# A nanobody against the HTH OST-type domain of Tudor domain-containing protein 7A

The nanobody covered a largely helical surface on the HTH OST-type domain of zebrafish Tudor domain-containing protein 7A, where leucine, methionine and alanine formed a hydrophobic patch beside positively charged side chains.

Target sequence: DVELVKKMLRAVLQSSKHGVAMARLQGDYRALTGEMIPFRKFGHDTLESFLRSIPGVVRLERSITGEVMCFAGV

Starting nanobody: EVQLVESGGGLVQPGGSLTLSCAASGFISNVVFNAWYRQAPGKKRELVAGIFDDGDSFYMDSVKGRFTISRDNAKNSVYLQMNSLRAEDTAVYYCAALGPSRPGGIYWGQGTLVTVSS

A model of the two together, with the target as the first chain:
Amino acid sequence: DVELVKKMLRAVLQSSKHGVAMARLQGDYRALTGEMIPFRKFGHDTLESFLRSIPGVVRLERSITGEVMCFAGV
Amino acid sequence: EVQLVESGGGLVQPGGSLTLSCAASGFISNVVFNAWYRQAPGKKRELVAGIFDDGDSFYMDSVKGRFTISRDNAKNSVYLQMNSLRAEDTAVYYCAALGPSRPGGIYWGQGTLVTVSS
Repeated sequence: DVELVKKMLRAVLQSSKHGVAMARLQGDYRALTGEMIPFRKFGHDTLESFLRSIPGVVRLERSITGEVMCFAGV
Repeated sequence: EVQLVESGGGLVQPGGSLTLSCAASGFISNVVFNAWYRQAPGKKRELVAGIFDDGDSFYMDSVKGRFTISRDNAKNSVYLQMNSLRAEDTAVYYCAALGPSRPGGIYWGQGTLVTVSS
């Protein structure tokens, strides 16, 4: 259920004041849920594609070093 | 050091009710999310219900309509009201808290046993 995944992502991101590197997001999500973010189930080939499809939950920014950082949405 | 302490577990008949409580023994600043998990014998720990600091809450499908999570900020406590209990609800129930002072970190309780049996 995509709504549950969104809630769990909200929990991860709102607990992280300084953002979460996208490379670490699956680990933080799994620590809370026991599972990986199931982006393929929602029709996406990559995690980034899924996250960009839910801007109310996740805001993505690319750092100077090229790393994608994830923040809680508005 | 902060500890979460669950209480309210016990033996109850199918169809019965229990209220689980979770209290923090110390101060956790800015808790943004509280949850109840459960672990049945031989199974993985699973999320049961969660509640955010604005009151938004959600539930596993298997407990929706039967369980209610709530939070009392004045008492620094979280509750799980469990109604219409079934044998499949038998598990050790754990409360959890997540806050921004510890990114990716989860505070866990030690658990309280709920047994639903005739």

All structures and changes in binding were predictions, not measurements. Each candidate was built on the incumbent, the best design so far, and its replacements were kept only if it took the incumbent's place. Numbering runs sequentially along each chain, without an antibody scheme; CDR1 to CDR3 are the nanobody's variable loops.

1. The first candidate combined F33M, D56Q and P100L. Binder F33 in CDR1 had touched target M8, A11 and L32, D56 in CDR2 had formed salt bridges with target K7 and R10, and P100 in CDR3 had rested on target S15. Predicted binding was weaker. The pose shifted, and although L100 reached target Q14 through K17, Q56 formed neither salt bridge, a possible cost.

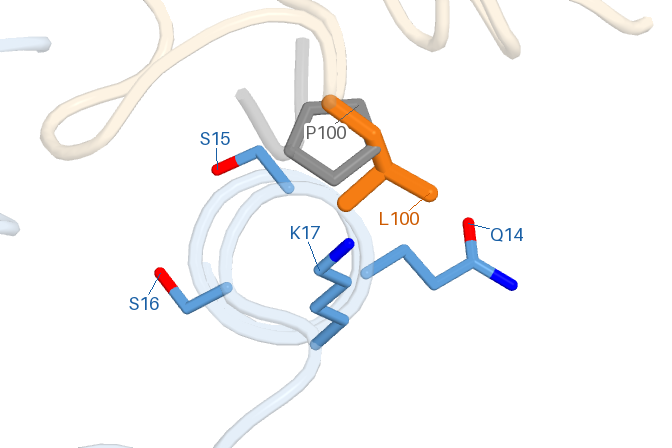
P100L beside target Q14 to K17, with the old side chain gray, the new one orange and target residues blue. These views use one predicted model apiece and draw its polar contacts as dashes; the text counts only contacts that most of the models share.

2. Next came F52L, G99P and P100R. Binder F52 in CDR2 had lain against target K7, R10 and A11, while G99 and P100 sat by target S15. Predicted binding was essentially unchanged. L52 kept the same partners and R100 hydrogen-bonded to the backbone of target Q14 and S16, but hydrophobic contacts lost elsewhere may have offset this.

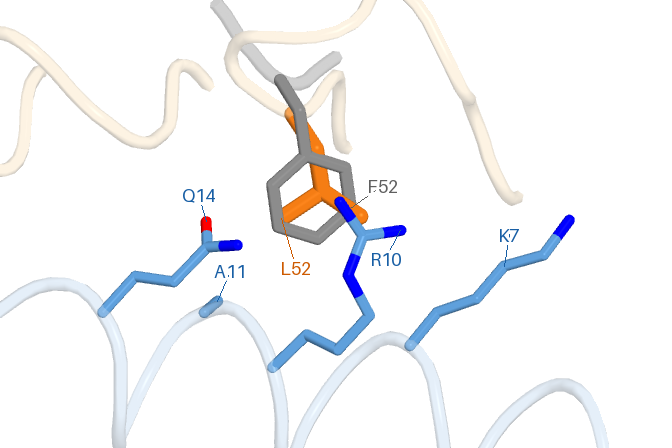
F52L with target K7, R10, A11 and Q14.

3. F52L was then joined by G99V and I106L. Binder F52 had touched target K7, R10 and A11, G99 had grazed target S15, and I106 in CDR3 had met target A31 and L32. The candidate was predicted to bind more weakly. L52 lost target K7 and L106 lost target A31, suggesting looser packing against the helices.

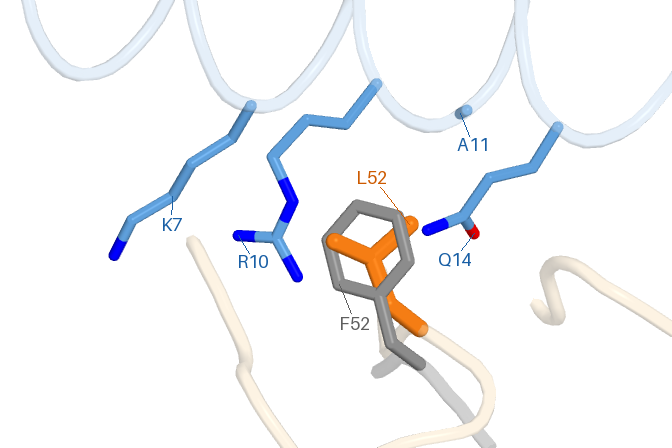
F52L beside target K7, R10, A11 and Q14.

4. The single replacement G99Q altered a CDR3 glycine that only brushed target S15. Predicted binding stayed about level. Glutamine made no closer contact, so its amide apparently found no useful partner.

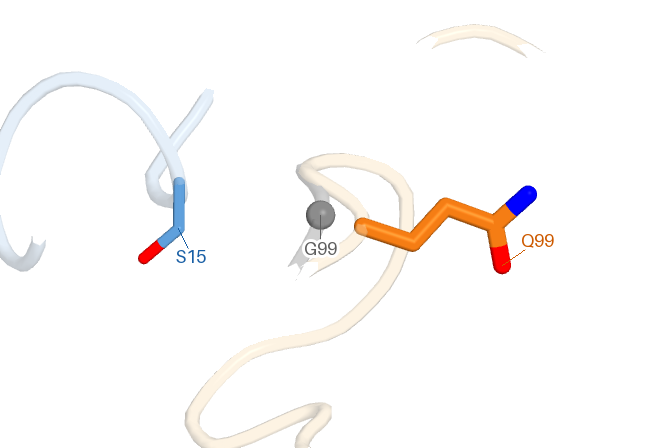
G99Q next to target S15.

5. G104L changed a CDR3 glycine with no lasting target contact. This candidate was predicted to bind more tightly and became the incumbent. L104 lay against target V12 and D28, probably burying surface that glycine, lacking a side chain, could not cover.

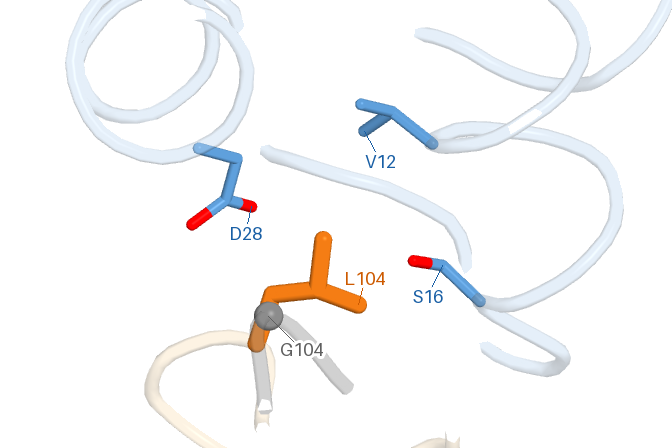
G104L with target V12, S16 and D28.

6. F52L, G99P and P100R returned, now alongside binder L104. F52 had contacted target K7, R10 and A11, and the other two had skimmed target S15. Predicted binding was weaker. L52 retained its partners and R100 leaned on target S15, but binder L104 lost target V12. A previously neutral set may thus have disturbed the newly added packing.

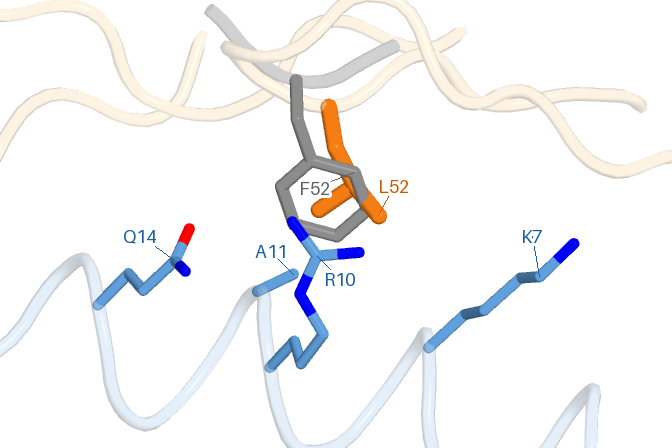
F52L among target K7, R10, A11 and Q14.

7. This candidate carried F33W, D54Y and P103Y. Binder F33 had touched target A11, D54 in CDR2 had paired with target R10, and P103 had no regular partner. Predicted binding was much weaker. W33 spread over the hydrophobic patch and Y103 reached target R24, but both binder salt bridges to R10 vanished. The bulky rings may have fitted poorly together, though none could be blamed alone.

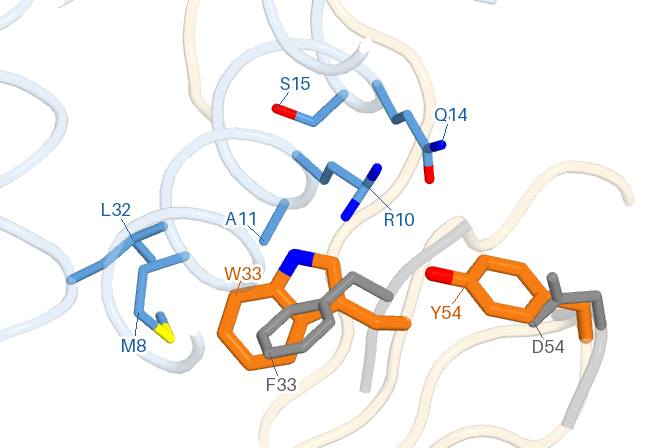
F33W and D54Y with target M8, R10, A11, Q14, S15 and L32.

8. G99V, P100L and R102D all lay in CDR3, where G99 and P100 had grazed target S15 and R102 had grazed target H18. Predicted binding was stronger, and all three passed into the incumbent. V99 stayed marginal, but L100 covered target S15, S16 and K17. D102 hydrogen-bonded to target S16 and H18 and to the backbone of K17 and H18, while binder S101 gained a backbone bond to target S15. Aspartate accepts hydrogen bonds and plausibly suited this lysine-bearing target loop better than arginine, although its share was not isolated.

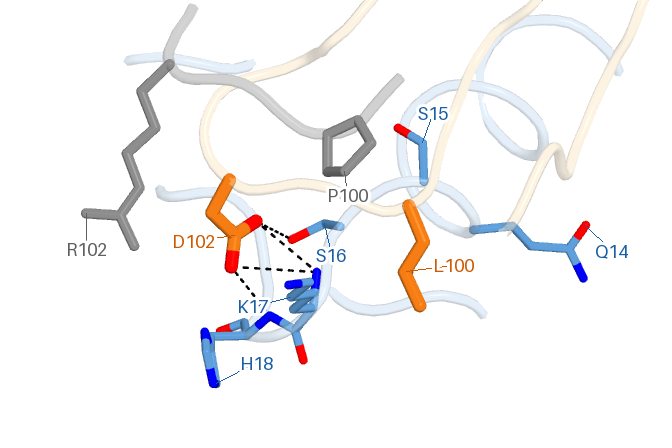
R102D and P100L beside target Q14 to H18, with the old binder laid onto the new pose.

9. F33L, F52L and P103E followed. Binder F33 had rested on target M8 and A11, F52 on target K7, R10 and A11, and P103 on nothing consistently. The result was weaker predicted binding. L33 touched target A11 and L32, L52 kept only target K7, and E103 found no partner. Reduced packing may have unsettled CDR2, which also lost its salt bridges to target R10.

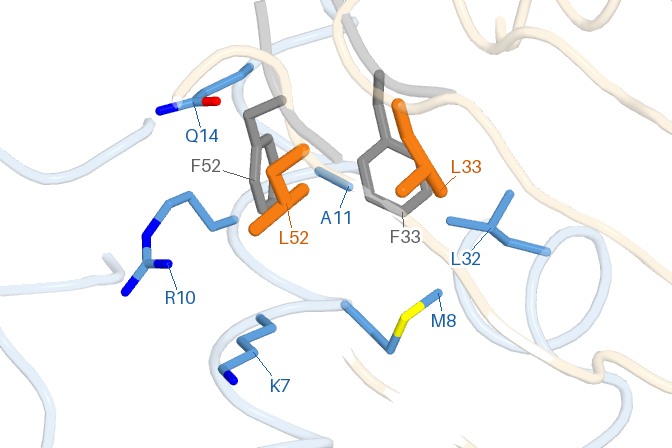
F52L and F33L with target K7, M8, R10, A11, Q14 and L32.

10. Here F33L and F52L accompanied L100N. The binder phenylalanines had together covered target K7, M8, R10 and A11, and L100 had covered target S15 to K17. The candidate was predicted to bind far more weakly. N100 hydrogen-bonded to the target backbone, but L52 held only target A11, and binder L47 and L98 lost hydrophobic contacts. The polar gains seemingly did not repay the lost packing.

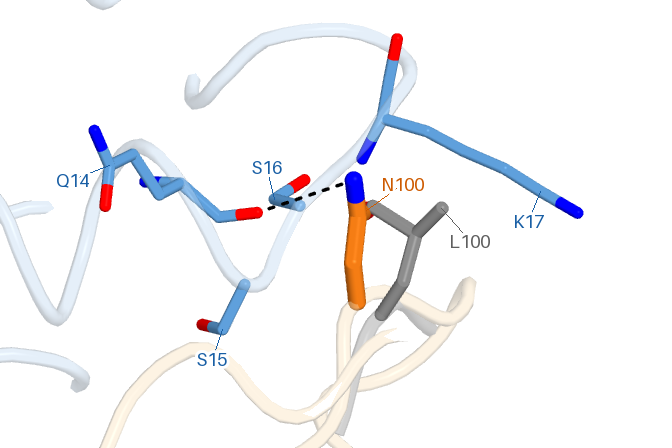
L100N beside target Q14, S15, S16 and K17.

11. V99P, L100R and I106L changed binder residues that had, respectively, brushed target S15, covered target S15 to K17, and touched target A31 and L32. Predicted binding hardly moved. P99 remained peripheral and L106 kept only target L32. R100 preserved leucine's contacts and bonded to the backbone of target Q14 and S16, so its long carbon chain may have stood in for leucine.

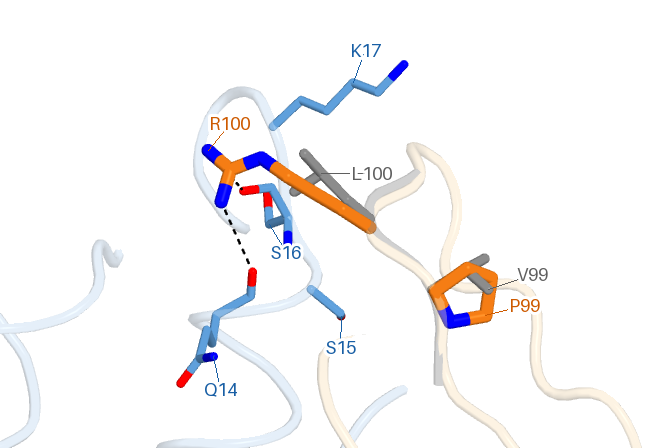
L100R and V99P with target Q14 to K17.

12. F33L, F58L and L100D came together. Binder F33 had met target M8 and A11, F58 in CDR2 target L4, K7 and M8, and L100 target S15 to K17. Predicted binding became much weaker. L58 kept its partners, L33 scarcely reached target A11, and D100 bonded to the backbone of target K17. Binder S101 and D102 lost hydrogen bonds, perhaps because a second negative charge near D102 rearranged CDR3.

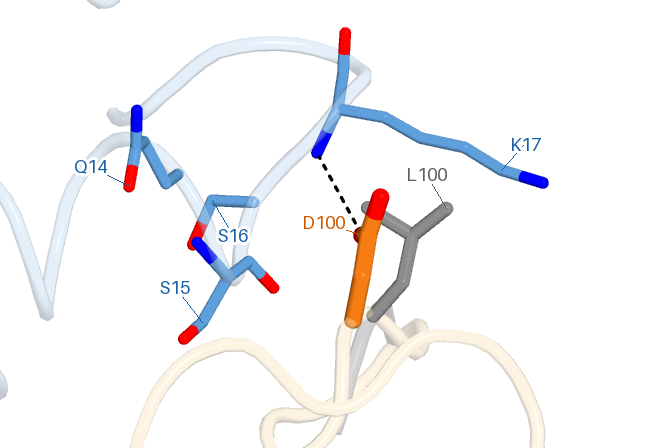
L100D near target Q14, S15, S16 and K17.

13. F33L was next combined with D53S and G105L. Of these binder positions, only F33 had steady contacts, with target M8 and A11. Predicted binding was slightly stronger, making this the incumbent. L33 only skimmed target A11 and L32, and neither S53 nor L105 engaged the target. Binder V32 regained target Q14, but the contacts did not clearly explain the gain.

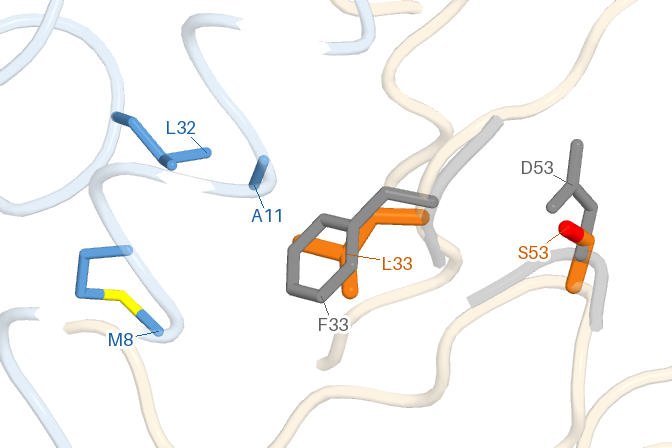
F33L and D53S with target M8, A11 and L32.

14. The replacements were V32Y, S57W and S101Y. Binder V32 in CDR1 had touched target Q14 and S15, S57 had grazed target K7, and S101 had shared a backbone hydrogen bond with target S15. This candidate was predicted to bind much more weakly. All three new residues made hydrogen bonds, but Y101's backbone partner was now target Q14, and binder L47 and L98 lost packing. The large rings probably displaced an established arrangement.

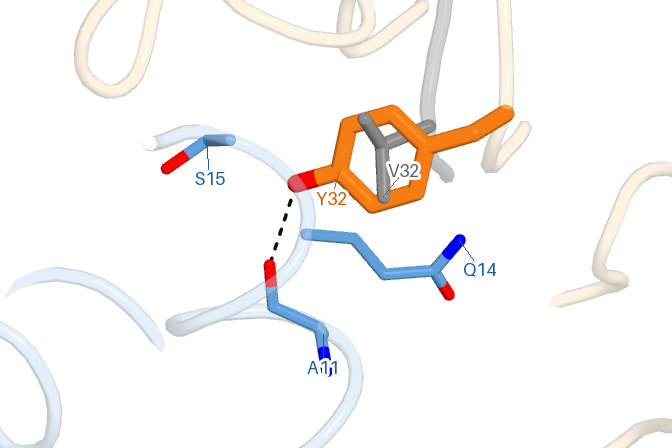
V32Y beside target A11, Q14 and S15.

15. CDR2 received F52Q, S57Q and F58M. F52 had contacted target K7, R10 and A11, S57 had brushed target K7, and F58 had covered target L4, K7 and M8. Predicted binding was about the same. Both glutamines hydrogen-bonded with target K7, and M58 kept its partners. The salt bridges to target R10 disappeared, possibly balanced by added CDR1 packing.

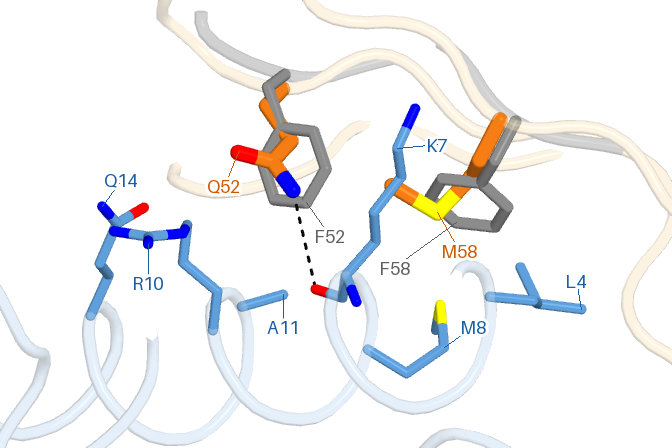
F58M and F52Q with target L4, K7, M8, R10, A11 and Q14.

16. F58V alone shortened the binder side chain lying on target L4, K7 and M8. Little changed in predicted binding. Valine reached all three, suggesting that an aromatic ring was unnecessary here.

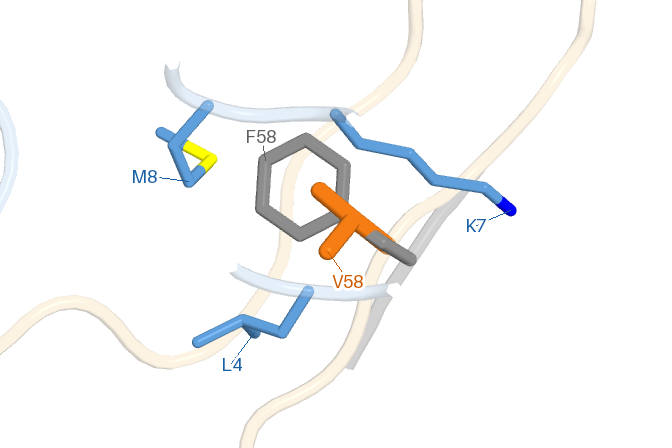
F58V with target L4, K7 and M8.

Candidate 13 was the best overall. It carried F33L, D53S, G99V, P100L, R102D, G104L and G105L, and was predicted to bind far more tightly than the start, with a confidently modelled interface.

Final nanobody: EVQLVESGGGLVQPGGSLTLSCAASGFISNVVLNAWYRQAPGKKRELVAGIFSDGDSFYMDSVKGRFTISRDNAKNSVYLQMNSLRAEDTAVYYCAALVLSDPLLIYWGQGTLVTVSS

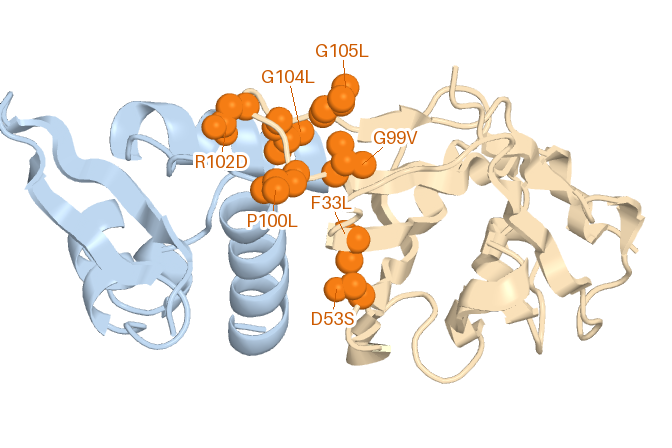
The final complex, with the target pale blue, the binder pale orange and side chains that differ from the start as orange spheres.

The predictions favored hydrophobic cover on the target's helices and hydrogen bonds to its S16 to H18 loop. Leucine at binder position 104 was the only gain isolated by a single replacement. Binder L100 and D102, introduced together with V99, engaged the loop, supported by the backbone of S101. Binder V32, L47, L98 and I106 supplied nonpolar packing, as did position 58, where valine sufficed. Binder F52, D54 and D56 matched target K7 and R10 with a ring and negative charges, although one neutral candidate did without that ring and the R10 salt bridges.

The predictions disfavored adding several bulky aromatics at once, combinations placing asparagine or aspartate at binder position 100, and most combinations containing F52L. New hydrogen bonds were no guarantee of stronger predicted binding when existing contacts gave way.